Mutating a nanobody against FabG

The target was FabG from Thermodesulfobacteriota, the 3-oxoacyl-(acyl-carrier-protein) reductase of bacterial fatty acid synthesis.

Target sequence: MQFAGKAAIVTGGAKGLGKSFAAALAGRGCAVLIADVDGSELAKTRQEIVAAGGTCMCGKVDVTRSADTAAMVEQVLAAYGRLDILINNAGGSMGVPKVPVDEILEEDWDRVVNLNLKGTFLCTKAAVPVMKKQKSGKIVNLSSITARIGGELTPVQYVCSKGAISTLTRHVAQELGPFGINVNAIAPGITLTQRLEGMWTQRKTEEERNTYLARIPLGRLGTVDEITKAVVFLCSSDADYITGITLDVNGGMFSV

The binder, a 122-residue nanobody numbered sequentially along its chain, began as: QVQLQESGGGLVQAGGSLRLSCAASGRTAIFAVMGWFRQAPGKEREFVAAVIWSGGSTYNADSVKGRFTISRDNAKNTVSLQMNSLKPEDTAVYYCAAMANLDDNGNEFHYWGQGTQVTVSS

Here is the predicted structure of the unmutated complex.
Amino acid sequence: MQFAGKAAIVTGGAKGLGKSFAAALAGRGCAVLIADVDGSELAKTRQEIVAAGGTCMCGKVDVTRSADTAAMVEQVLAAYGRLDILINNAGGSMGVPKVPVDEILEEDWDRVVNLNLKGTFLCTKAAVPVMKKQKSGKIVNLSSITARIGGELTPVQYVCSKGAISTLTRHVAQELGPFGINVNAIAPGITLTQRLEGMWTQRKTEEERNTYLARIPLGRLGTVDEITKAVVFLCSSDADYITGITLDVNGGMFSV
Amino acid sequence: QVQLQESGGGLVQAGGSLRLSCAASGRTAIFAVMGWFRQAPGKEREFVAAVIWSGGSTYNADSVKGRFTISRDNAKNTVSLQMNSLKPEDTAVYYCAAMANLDDNGNEFHYWGQGTQVTVSS
């Protein structure tokens, strides 16, 4: 098993991309803690992973609270004895719509920036002392294609927080390299979750589908599984010489 | 703040029709997706239909395909559900829902209406 004897934390692990990351690691022998604020979704996802033969436990964690992130790491150490992988997946726009910059409510700014940027920072802060003692670790952060090119309906504070995560990734990777710790980010394009996949594939006209897809050289949206494979790669020993990057996974819609 | 308000529910005989409407009020945000869900007593909430802001693409659940038509007026920020050939199994509370954008990790419907009852008698 590729991750046998390894322990991981996946934040935002109750559903969506985080659930897929947790399931993929657990299916490859990793002992996983899924962290989220939604206790009922955590329980469902844990049950699915365990039923598939994986090792998984839950932590009800608000990543914007330092006590919660510290307790999360202590829980992994108590149960699994080590921490090898941190996936900072918790994030999102929290339903905040895009509005003109001069109309952004400070409350909406603060909560989106705190969830995405502060949450990534606090989880990293909690995990790093353990990884330093081990002289090994893999941290994978979630940026976004919108940090590169924006988005028509993307809130400015979301874009800013995802861009800042790419910068945090580069800087922290430089600091932690001497300790054998890799720090990388992934910047997904628009990714079809199971719910949205049905809506996109049932579009009524080829012209409607082709208008958006013409911006993507591979001619299609990426899948949750395709994003997951990239994250798993960055968590693996195959990525031991890769640190400080933001990997763009977007079908060629944006390239550096 | 944004509120979603449904209207148009009621009692109808099998084979009949109803038109549900949903209006967004408050901030004038454009939603990436608007749609309808329903929940029958003792069952989980299930997807019914959705329309995407960009391009106007629509999607219906298999159980209502050919009978329900979703439409959207972007200028008024409203969504409607035309329900034809209604069956007793369509009896449920129908909820309007909206997703602000497609580019975050969760792709969740963050805005929900209070629901409107549809009862189809045999």

Its site took in the target's G92–V99 loop, the region from L153 to Y158, and the stretch from T193 to R203. All structures and outcomes here were computed, not measured. Each design was built on the incumbent, the best so far, and compared with it.

The first design combined A32M in CDR1 with S57N and T58K in CDR2. S57 had rested against target R203, while A32 grazed target L153 and T58 grazed target Q202 and K204. In the model, the mutations appeared to leave the binder worse at binding. No reliable pose emerged, so the cause stayed unclear, and the starting design was kept.

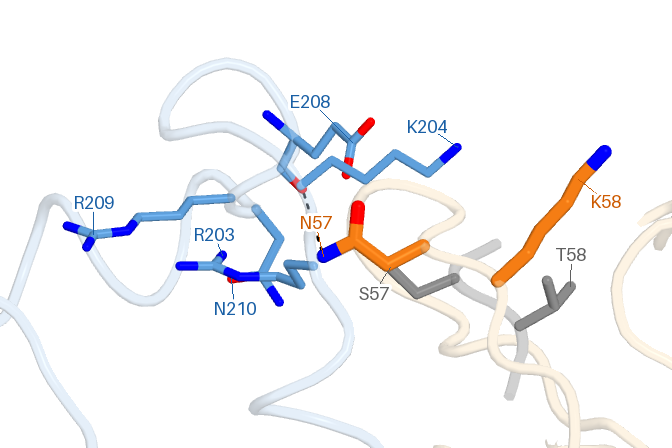
S57N and T58K near target R203, K204 and E208, with old side chains gray, new ones orange and target residues blue. These views use one predicted model apiece and draw its polar contacts as dashes; the text counts only contacts that most of the models share.

Next came Y59E in CDR2 and D103Y in CDR3. Y59 had lain against target M199 and Q202, and D103 against target T146 and T154, hydrogen-bonding to the latter. The prediction was that, if tested, this design should come out ahead, and it became the incumbent. E59 met target G198 and M199. Y103 reached target I145, T146, G151 and I190, keeping a backbone hydrogen bond to target Y158. An aromatic ring probably suited this largely nonpolar patch better than a carboxylate, though neither mutation was tried alone.

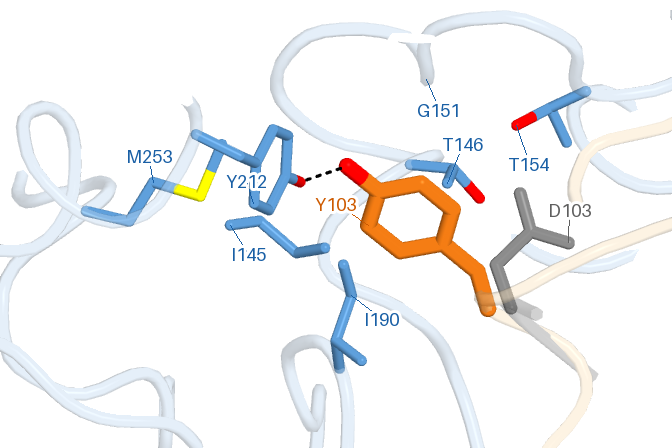
D103Y among target I145, T146, G151, T154 and I190.

I52V and S54R in CDR2 were then joined with N101R in CDR3. I52 had touched target W200, S54 had hydrogen-bonded to target E152, and N101 had sat against target P155. The computed outcome was a strongly destabilized complex, and the incumbent stayed. Two long arginines may have been hard to accommodate, but there was no trustworthy pose to confirm it.

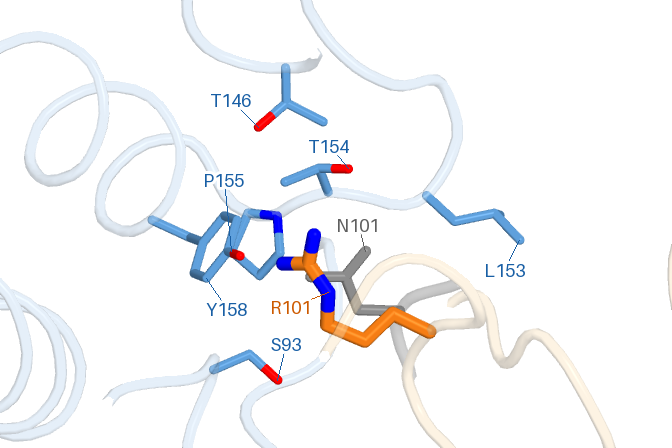
N101R near target S93, L153, T154 and P155.

D104Q and N105D altered neighbors in CDR3. D104 had hydrogen-bonded to target S93, and N105 had touched target L17. Predicted binding was about level with the incumbent, which was retained. Q104 hydrogen-bonded to target N89, G92, Y158 and K162, while D105 took up the backbone of target S93 and M94. Binder Y103 lost its bond to target Y158, so the polar contacts seemed to have been traded without net benefit.

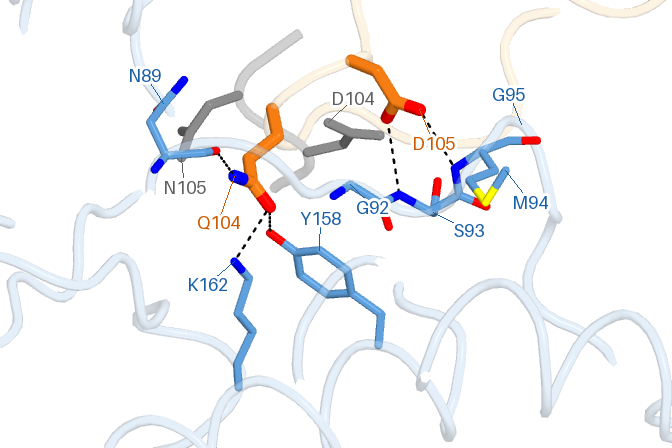
D104Q and N105D beside target N89, G92, S93, M94, Y158 and K162.

Another design paired I30R in CDR1 with S57Y. I30 had touched target L153 and made a backbone hydrogen bond with target K98, while S57 by now had no steady partner. Modelled affinity came out ahead, and both mutations were carried forward. R30 preserved the isoleucine's contacts and Y57 settled against target W200, although binder R27 lost its salt bridge to target D108. The added aromatic contact was a plausible, but not isolated, source of the gain.

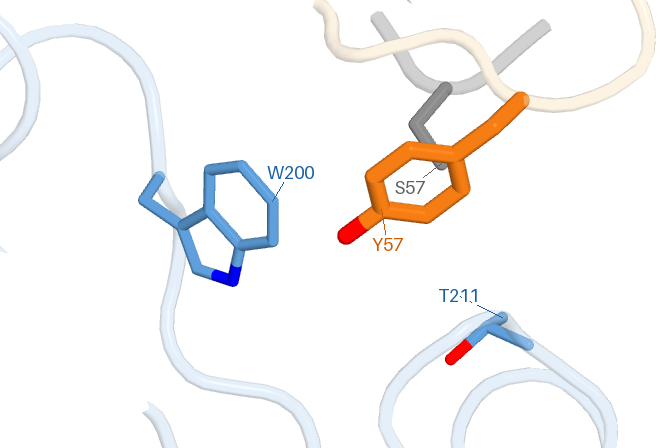
S57Y with target W200 and T211.

Y57I was then tried with A100G and N107D in CDR3. Y57 had leaned on target W200, A100 on target G95 and P97, and N107 on target T193 and L196, with a hydrogen bond to T193. The model suggested worse binding, so the incumbent stood. The pose moved, bringing I57 to target M199 and Y212 and leaving G100 and D107 with only glancing contacts. CDR1 also let go of target P97, K98 and E103, which may have contributed.

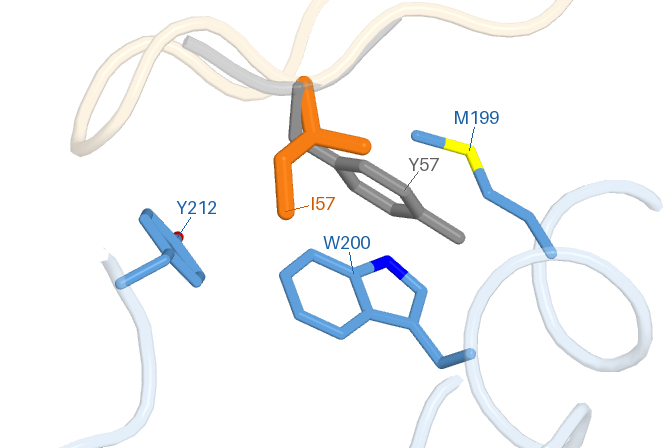
Y57I near target M199, W200 and Y212, with the old binder laid onto the new pose.

The next design carried I52H, Y57R and N105E. I52 and Y57 had both contacted target W200, and N105 had touched target L17 and hydrogen-bonded to target N89. It was expected to fall far behind in a test, and was dropped. H52 met target W200 and Y212, and E105 formed a salt bridge with target K162, but R57 only skimmed the surface and binder W53 lost target I190 and Y212. The new salt bridge apparently could not make up for weaker CDR2 packing.

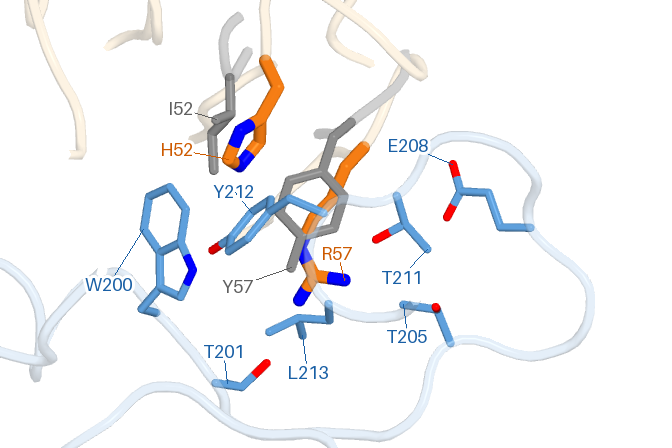
Y57R and I52H near target W200, E208, T211 and Y212.

A100G and N107D were also tried as a pair, again replacing the alanine against target G95 and P97 and the asparagine at target T193 and L196. The complex was predicted to be greatly destabilized, leaving the incumbent in place. D107 kept the asparagine's partners, but G100 merely brushed target L153, and binder F47 and W53 lost packing. The contacts did not explain why this fared worse than the version with Y57I.

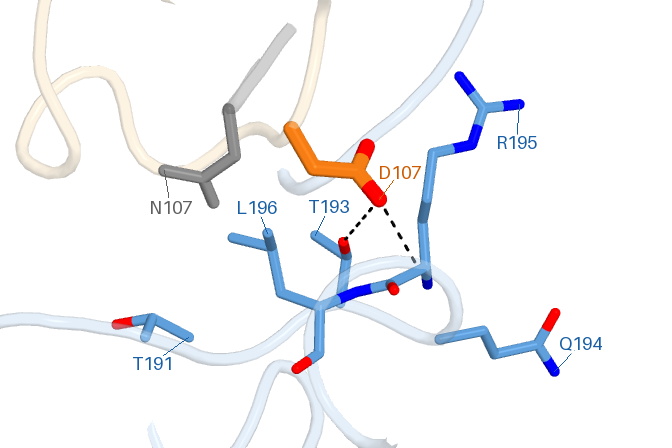
N107D beside target T193, R195 and L196.

The same pair was then combined with M99E, at a CDR3 position where methionine had only grazed target L196. Computed binding showed a gain, and all three mutations entered the incumbent. The pose shifted, and E99 formed a salt bridge with target R195. D107 hydrogen-bonded to the backbone of target G16 and R195, and binder R30 paired with target E152. Since the pair alone had fared so badly, M99E made the difference in this background, probably by anchoring CDR3 to the arginine.

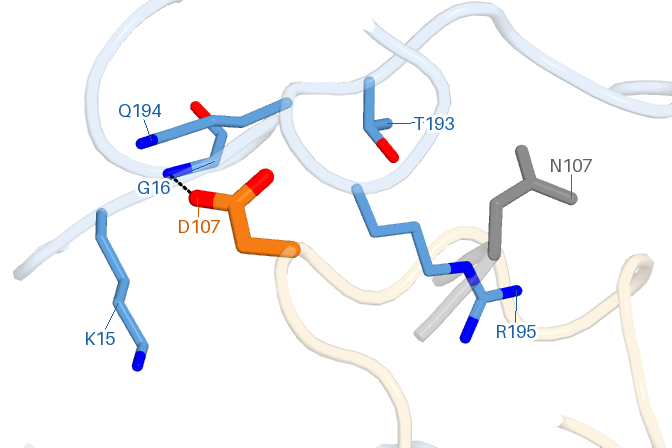
N107D near target G16, T193 and R195, with the old binder laid onto the new pose.

Y57M, E59D and D104N followed. In the incumbent's pose, Y57 had lain along target R209 and N210, E59 had made a salt bridge with target K204, and D104 another with target R195. Predicted affinity came out far behind, and the design was set aside. The binder moved, with M57 finding target W200 and Y212, D59 holding only target M199, and N104 only the backbone of target S93. Shortening one acid and neutralizing the other likely cost the two salt bridges.

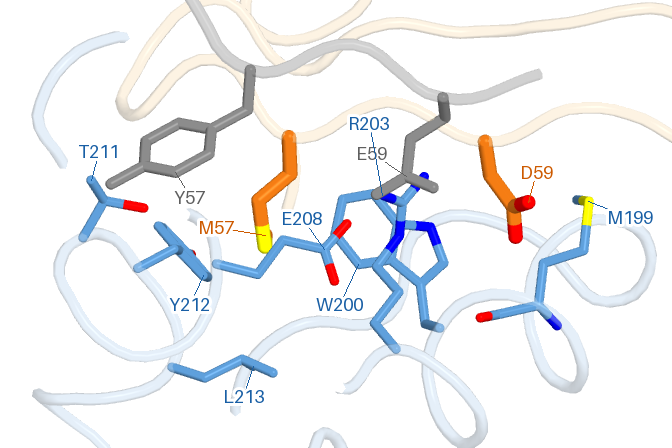
Y57M and E59D near target M199, W200, R203, E208 and Y212.

R30N was next paired with I52R. R30 had touched target L153 and formed a salt bridge with target E152, while I52 had nestled against target W200, N210 and Y212. In the model the binder appeared much worse at binding, and the incumbent remained. N30 scarcely reached target L153, R52 kept only target W200, and binder S54 lost target T211. The missing charge pair and a charged group in an aromatic setting could both have been responsible.

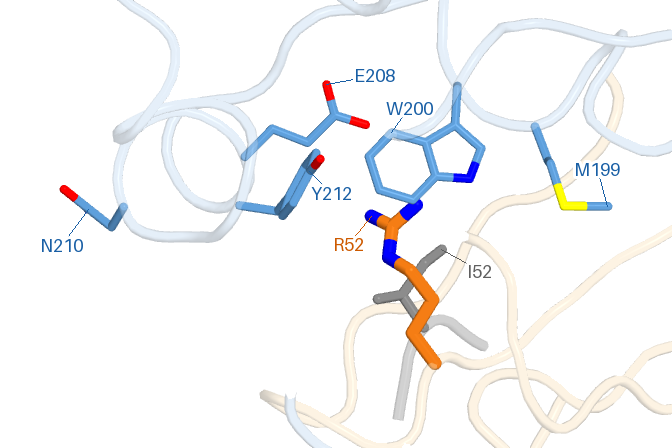
I52R near target W200, N210 and Y212.

R27Y in CDR1 came with I52V and Y103D. R27 had formed a salt bridge with target D108, I52 had contacted target W200, N210 and Y212, and Y103 had covered target I145, T146, I190 and M253. This design was predicted to trail far behind if tested, and was not kept. In a displaced pose, Y27 met target P97, V99 and L105 and hydrogen-bonded to target D108, while V52 and D103 both turned to target R203. Vacating two nonpolar patches was the likely cost.

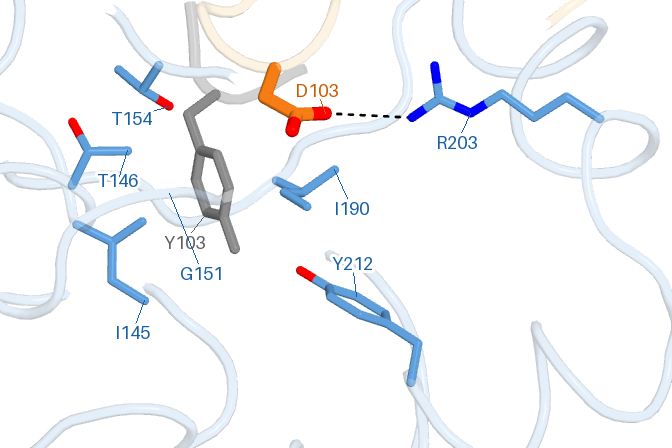
Y103D with target I145, T146, I190 and R203.

S54R and N105I replaced two hydrogen-bonding residues. S54 had bonded to target T211, and N105 to target G189 and T191. The modelled result was a heavily destabilized complex, so the incumbent held. R54 gained a salt bridge with target E152 but sat close to the like charge of target R215. I105 touched target L17 and had no polar side chain to offer. Repulsion and lost hydrogen bonds may both have mattered.

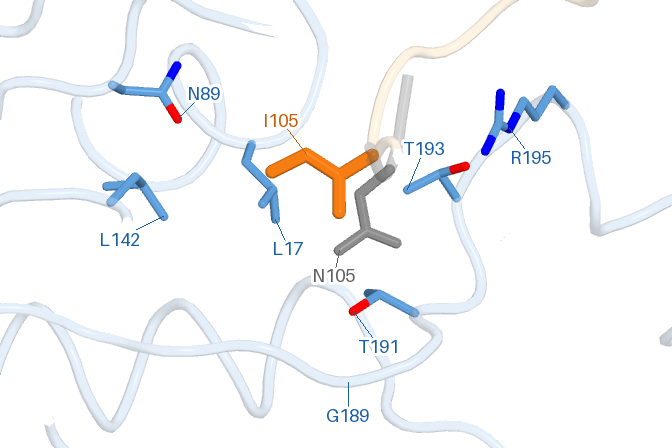
N105I near target L17, G189 and T191.

Y103D was also combined with F109I in CDR3. Y103 had occupied the patch around target I145 and I190, and F109 had rested on target R195 and M199. Predicted binding showed a large loss, and the incumbent was unchanged. No dependable pose was found, so blaming the removal of two aromatic rings remained an inference.

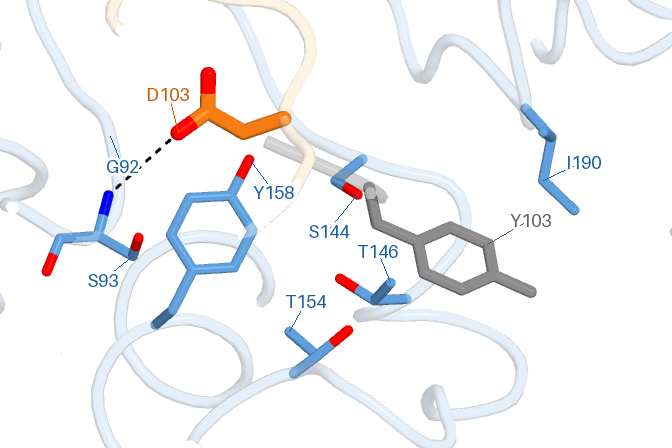
Y103D near target S144, T146, T154, Y158 and I190.

The best design overall carried I30R, S57Y, Y59E, M99E, A100G, D103Y and N107D. It was predicted to bind far better than the start, with a confidently modelled interface.

Final sequence: QVQLQESGGGLVQAGGSLRLSCAASGRTARFAVMGWFRQAPGKEREFVAAVIWSGGYTENADSVKGRFTISRDNAKNTVSLQMNSLKPEDTAVYYCAAEGNLYDNGDEFHYWGQGTQVTVSS

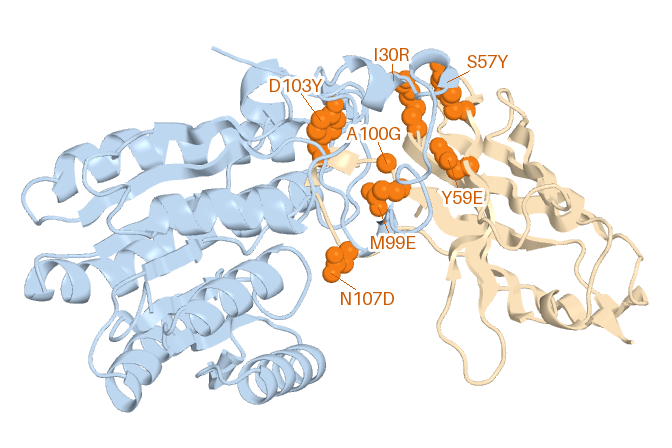
The final complex, with the target pale blue, the binder pale orange and side chains that differ from the start as orange spheres.

The predictions favored a binder whose CDR3 surrounded target R195, with acids at 99 and 104 and phenylalanine at 109. They favored tyrosine at 103 for the patch at target I145 and I190, and nonpolar I52 and L102 against target W200 and Y212. Around that core, the preferred design used Y57 along target R209 and N210, small polar S54 and N105 for target T211 and T191, and salt bridges from R27, R30 and E59 to target D108, E152 and K204. The predictions argued against arginine at 52, 54 or 57, a return to aspartate at 103, and A100G with N107D in the absence of M99E. Because mutations came in groups, most of these preferences remained tentative for any single position.